# Nanobody variants against a bacterial DUF3892 domain-containing protein

The starting design is a nanobody (VHH) that sits with all three CDRs against a patch of strands and loop on its target, a bacterial DUF3892 domain-containing protein. All structures and binding changes here are computed, not measured in the lab.

Target sequence: MADVQVTCINKNSRESSHEGITHLGGSTWKWTRSEVITSIENETNTFYTMIGGKRANVGVVNGSNGKYLRTYADGLWNDNLLALPECS

Starting design: EVQVVESGGGLVQPGGSLRLSCAASGFTSSNTLISIGWYRQAPGNQHERVAIIFNGGDTYYPDSVKGRFTISRDNAKNTGYLQMNSLKSEDTAVYYCAAFTIRNINSGYWGQGTQVTVSS

The predicted pose of the binder on its target:
Amino acid sequence: MADVQVTCINKNSRESSHEGITHLGGSTWKWTRSEVITSIENETNTFYTMIGGKRANVGVVNGSNGKYLRTYADGLWNDNLLALPECS
Amino acid sequence: EVQVVESGGGLVQPGGSLRLSCAASGFTSSNTLISIGWYRQAPGNQHERVAIIFNGGDTYYPDSVKGRFTISRDNAKNTGYLQMNSLKSEDTAVYYCAAFTIRNINSGYWGQGTQVTVSS
């Protein structure tokens, strides 16, 4: 099980919330939201962000329109994924 | 075990072309290929990624090779290709292919490298 840093996202639009995230990625990978969710739920990999030297873990949220991803640290959800630049 | 073998390197004049191949094998249903990248290293330099293709088909190139290099893959053969056109002396390097998989996203599987030399 690799511990994988997320360094970029794609969204339906730059103004979209967490539910608008379509892809997550890093230097060697770019996955759809569904692929990341599957990896987390199957315990194949763990994912995290590092912003300002602070780690936040990526977790799966069951929303009314389906599953999506958010980060959490110290037991609290936060918006670190939305702060990431677009994957090129 | 996943194995990666590069081929297609050689000596070419400035302005010439070469096509590198990356044969990757040993994937399983639980450890499938997610991307193929090409990297190069000239003496005294760190590795530079010159192309990557993701399983969705998206590609990326740094400015130093954009418009001259094209990465592609044949999903049926798990083979990646790097078409290098308009070669310059600064493209001289050992070129490495790396295959990244579901279970090895961070490190990847690397070949031994193939030498590309561009000289007049």

Numbering is sequential along each chain and follows no antibody scheme. The binder gathers around the target's S27–T28 loop. Binder R49 and S35 hydrogen-bond to the loop's backbone, the backbone of binder I105 bonds to target T28, and binder I52, F54 and F100 pack around that threonine.

On the following strand, binder I34, F54, I102 and I105 between them cover target W29 and W31, while binder D58 forms a salt bridge with target K30.

## 1. Y60F

Y60F removes a hydroxyl from CDR2 and leaves the ranking about the same. The tyrosine only grazes target S88, whereas the phenylalanine rests against it. Elsewhere, binder I34 picks up target W29, but binder I105 leaves target W31 and binder N106 loses its hydrogen bond to target D3. These changes may offset one another, and the start remains the incumbent, the best design so far.

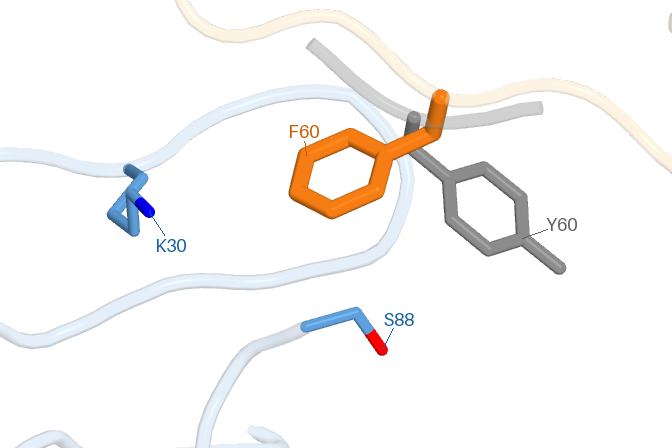
Y60F is shown near target K30 and S88, with the old side chain gray, the new one orange and target residues blue. These views use one predicted model apiece and draw its polar contacts as dashes; some don't hold up in repeat predictions, and the text doesn't count them.

## 2. I52R

With I52R in CDR2, the mutant ranks lower. Isoleucine packs against target T28, and with arginine there the model cannot place the binder reliably. A long, charged side chain probably fits poorly in the nonpolar cluster around that threonine.

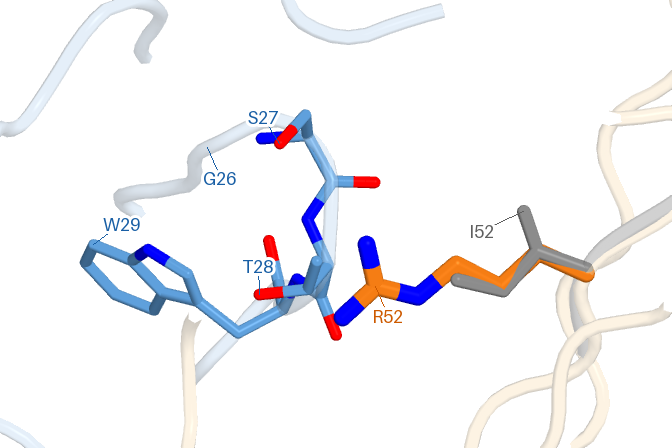
I52R is overlaid on the incumbent's pose beside target G26 to W29.

## 3. F54S and N106R

Pairing F54S in CDR2 with N106R in CDR3 weakens the modelled interaction. In the incumbent, F54 covers target T28 and W29, and N106 bonds to the backbone of target D3. The mutant's placement is uncertain. Losing the aromatic surface is a plausible cause, but neither mutation is tested alone.

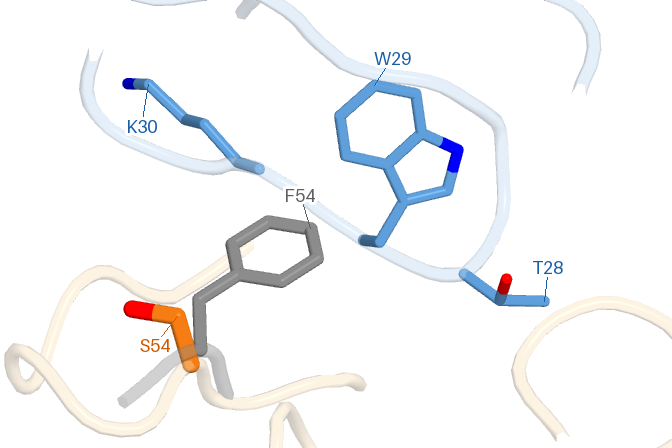
F54S is superimposed on the incumbent's pose near target T28, W29 and K30.

## 4. F100M

F100M, in CDR3, comes out behind in the prediction. The phenylalanine lies against target T28, while the methionine mutant has no dependable pose. Methionine is also hydrophobic, which suggests that the ring's shape or rigidity matters too.

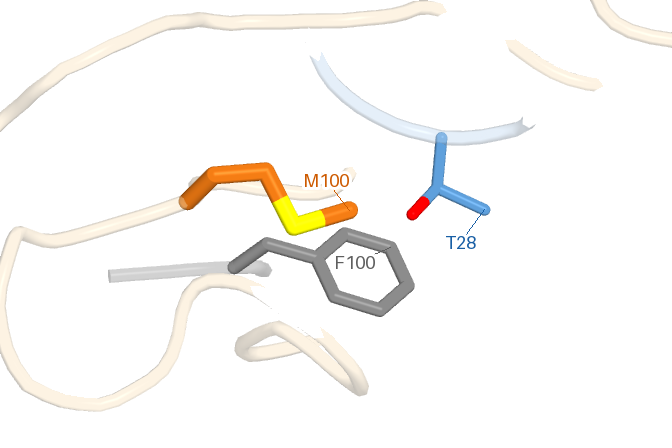
F100M appears beside target T28.

## 5. I102W and N106F

I102W and N106F add two aromatic residues to CDR3, and the mutant is less likely to bind, by the model. Binder I102 ordinarily packs against target W31 and T44, with a backbone hydrogen bond to target N45. Tryptophan may crowd that space, and phenylalanine cannot reproduce the asparagine's bond to target D3. The predicted complex is too uncertain to separate these explanations.

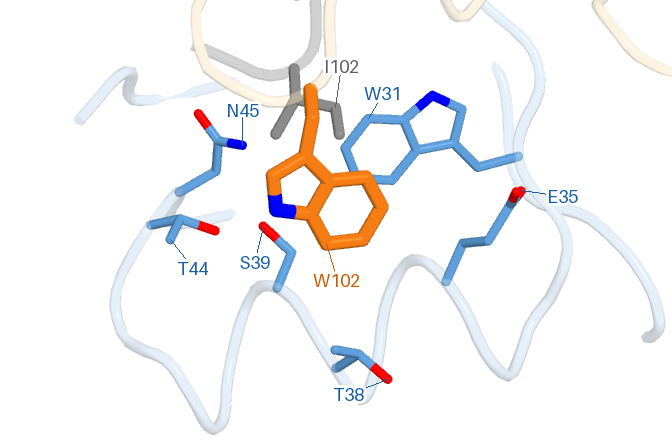
I102W is drawn among target residues including W31, T44 and N45.

## 6. N55A

N55A shortens a CDR2 side chain and comes out ahead in the prediction, so it enters the incumbent. The asparagine hydrogen-bonds to target E35, while the alanine has no consistent partner. Binder D58 now packs against target K30, and binder I102 against target V4.

Other links disappear: those of binder I102 to target N45, binder I105 to target W31 and binder N106 to target D3. Releasing a polar contact may let the binder settle better elsewhere. An exposed hydrogen bond is often worth little, since water can satisfy both partners.

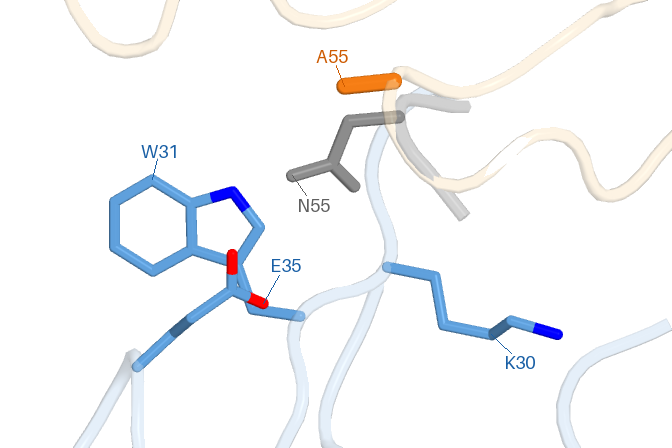
N55A is shown with target K30, W31 and E35.

## 7. S35T and F100H

The combination of S35T in CDR1 and F100H in CDR3 ranks far lower. Both original residues engage target T28, the serine through a hydrogen bond to its backbone and the phenylalanine through packing. No trustworthy pose emerges for the mutant. An added methyl group and a more polar ring may together disturb the fit around the loop.

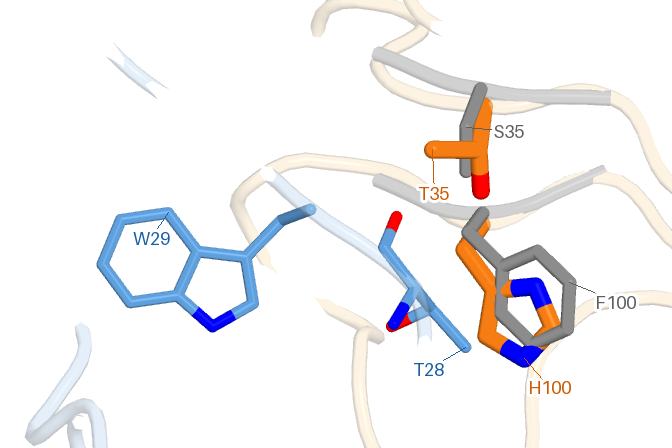
S35T and F100H are laid onto the incumbent's pose by target T28 and W29.

## 8. F54Y and F100Y

F54Y and F100Y each add a hydroxyl, and the modelled interaction gets weaker. Both rings keep their partners: target T28, W29 and K30 for Y54, and target T28 for Y100. Binder Y60, however, loses a hydrogen bond it makes to target K30 in the incumbent, and binder I102 trades packing with target V4 for a backbone bond to target N45. The hydroxyls may be costly to bury or may nudge the binder aside.

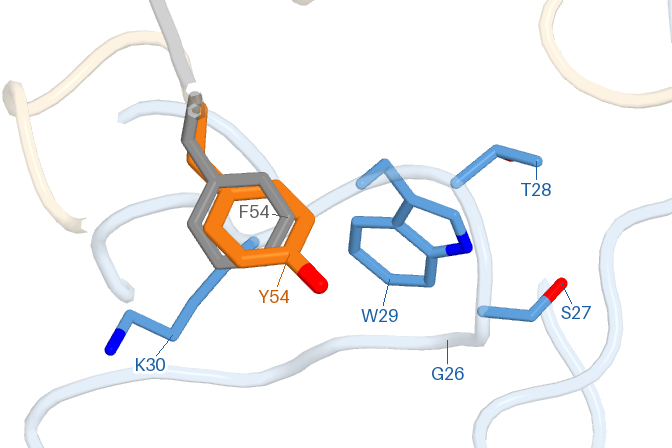
F54Y is seen alongside target G26 to K30.

## 9. Y60D and R103A

With Y60D in CDR2 and R103A in CDR3, the design ranks higher, and both mutations are carried forward. Binder Y60 bonds to target K30 and packs against target S88, whereas the aspartate merely brushes S88. Binder R103 only skims target M1 and A2, and the alanine stays in marginal contact with A2. Binder I102 gains packing against target W29.

The contacts at the mutated sites do not explain the gain. A more negative binder may suit the surroundings of target K30, but neither mutation can be credited alone.

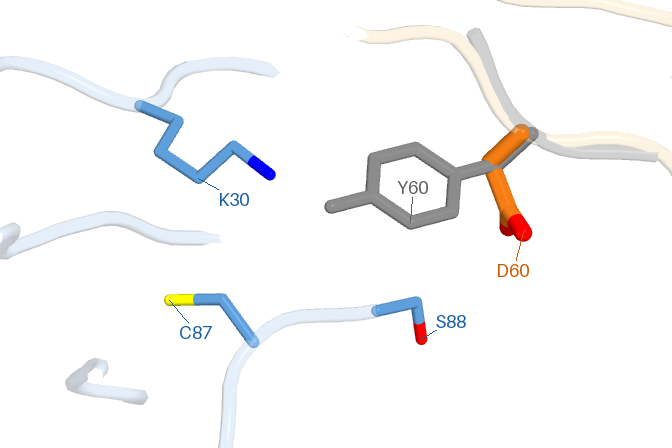
Y60D is shown near target K30, C87 and S88.

## 10. S35G and F54Y

S35G together with F54Y falls far behind in the prediction. Glycine removes the hydroxyl that bonds to the backbone of target T28, while tyrosine adds one to the ring covering target T28, W29 and K30. The model finds no convincing placement. The missing serine bond is a reasonable suspect, though F54Y may contribute.

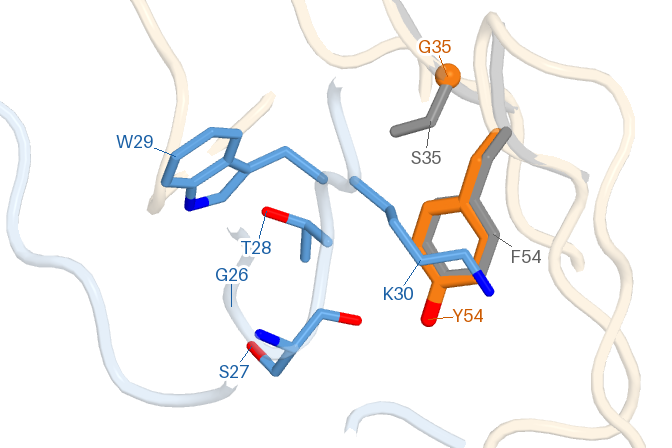
S35G and F54Y are overlaid on the incumbent's pose along target G26 to K30.

## 11. D60H and F100N

D60H and F100N make the design much less likely to bind, by the model. Binder D60 has only a glancing contact with target S88, whereas F100 sits against target T28. The mutant's pose is unresolved. Replacing a central ring with a small amide seems the likelier cause, although the lost negative charge could matter too.

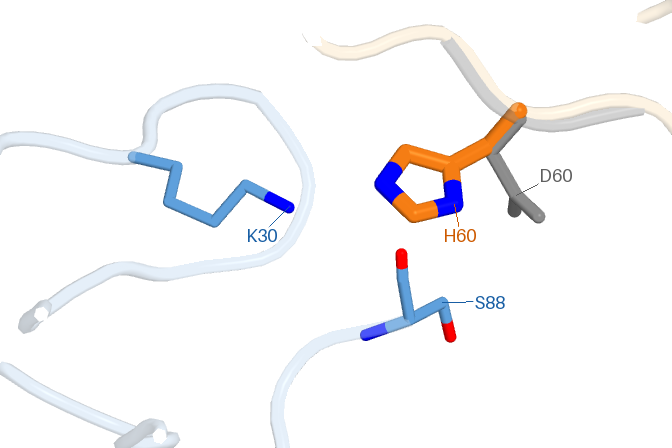
D60H is superimposed on the incumbent's pose near target K30 and S88.

## 12. F100H

On its own, F100H ranks lower than the incumbent. Histidine still packs against target T28, and binder D60 even gains contact with target S88, so no lost contact accounts for the result. The smaller, more polar ring is probably a poorer partner for the threonine.

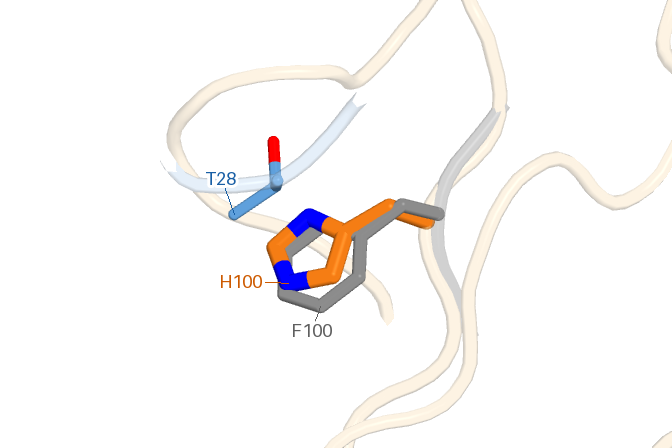
F100H is drawn next to target T28.

## 13. I34T

I34T, in CDR1, strengthens the modelled interaction and joins the incumbent. Isoleucine lies against target W29 and W31. Threonine keeps the W29 contact, gives up W31 and adds a hydrogen bond to the backbone of target T28. Binder D58 loses its packing against target K30 but retains the salt bridge.

Threonine is branched like isoleucine and carries both a methyl and a hydroxyl. That appears to suit a spot where an aromatic side chain lies next to available backbone.

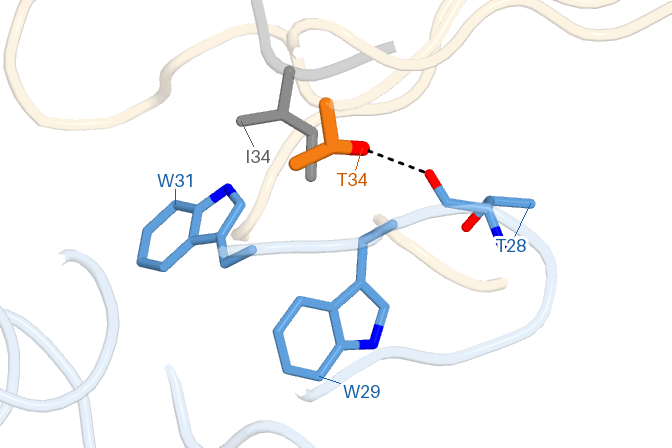
I34T is shown with target T28, W29 and W31.

## 14. F100V

With F100V, the modelled interaction gets much weaker. Valine still contacts target T28, but binder I105 loses its backbone hydrogen bond to that residue. The phenylalanine may therefore also support the shape of CDR3, in a way that a short, branched side chain cannot.

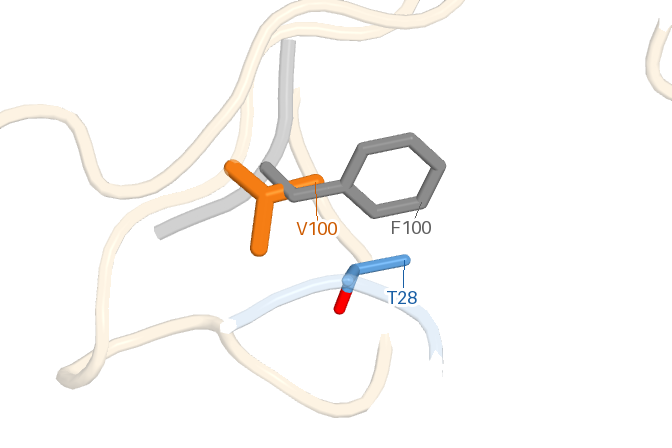
F100V is pictured with target T28.

## 15. I52L

I52L finishes about level in the prediction, and the incumbent keeps isoleucine. By now I52 only grazes target S27 and T28, and leucine grazes S27 alone. Binder D58 regains packing against target K30. Set beside I52R, this suggests that the position tolerates a change in branching better than added length and charge.

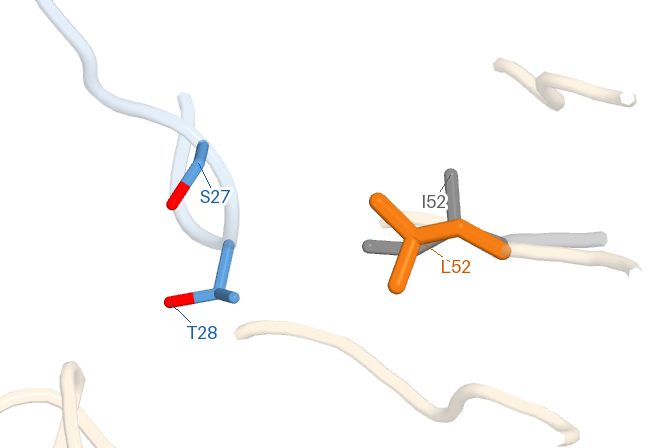
I52L appears beside target S27 and T28.

## 16. T34L and S35Q

The neighbouring CDR1 mutations T34L and S35Q rank far below the incumbent. Both original hydroxyls bond to the backbone of target T28, and without them the model cannot settle on a pose. Leucine has no polar group to offer, and glutamine is probably too long to reproduce the serine's geometry.

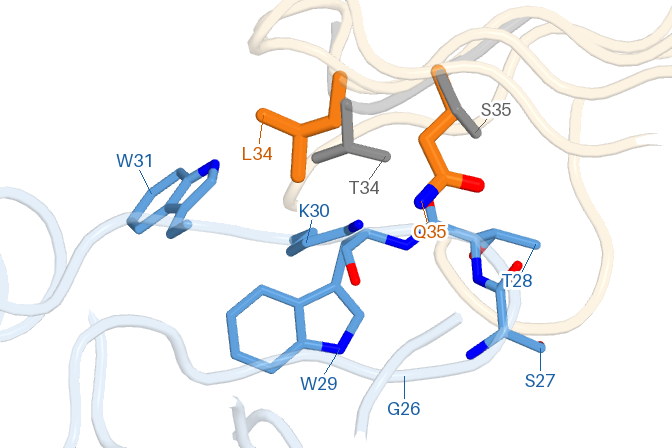
T34L and S35Q are laid onto the incumbent's pose along target G26 to W31.

## 17. T34Q and I102R

T34Q combined with I102R comes out far behind in the prediction. Glutamine bonds to and packs against target W31, abandoning the threonine's contacts with target T28 and W29. Arginine makes a backbone bond to target N45 but loses the isoleucine's packing against target V4, W29 and W31.

Binder I105 gains contacts with target V4 and W31, and binder N106 bonds to target D3 again. These apparently do not make up for the lost loop bond and hydrophobic packing.

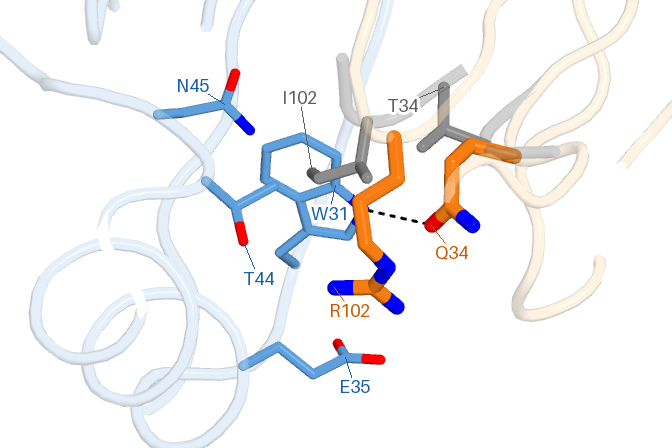
T34Q and I102R are shown near target W31, E35, T44 and N45, with the incumbent laid onto the mutant's pose.

## The resulting design

The best design is mutant 13, which carries I34T, N55A, Y60D and R103A. It ranks far higher than the start, and its interface is predicted with confidence.

Final sequence: EVQVVESGGGLVQPGGSLRLSCAASGFTSSNTLTSIGWYRQAPGNQHERVAIIFAGGDTDYPDSVKGRFTISRDNAKNTGYLQMNSLKSEDTAVYYCAAFTIANINSGYWGQGTQVTVSS

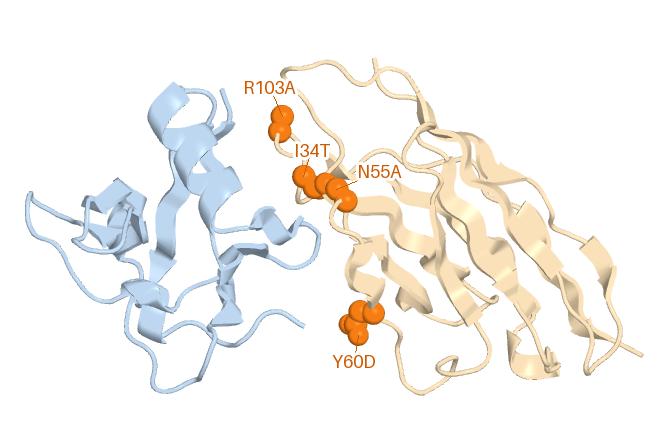
The whole complex is shown with the target pale blue, the binder pale orange and the side chains that differ from the start as orange spheres.

## What this target wants from a binder

The predictions favor a close grip on the target's S27–T28 loop. Short hydroxyl side chains at binder T34 and S35 bond to the backbone of target T28. Binder R49 bonds to the backbone of target S27, and the backbone of binder I105 to target T28. Phenylalanine is preferred at binder position 100, where methionine, histidine and especially valine each rank lower.

Along the strands, the favored design has binder F54 over target T28, W29 and K30, binder I102 against target V4, W29 and W31, and acidic binder D58 paired with target K30. The case for nonpolar side chains at binder positions 54 and 102 rests on double mutants, and binder R49, D58 and I105 are never varied.

The periphery is more forgiving. The model accepts isoleucine or leucine at binder position 52, and favors alanine at 55 and the pairing of D60 with A103. It argues against arginine at binder position 52, and against combinations that remove or enlarge the CDR1 hydroxyl side chains or put polar or bulkier residues at binder positions 54, 100 and 102.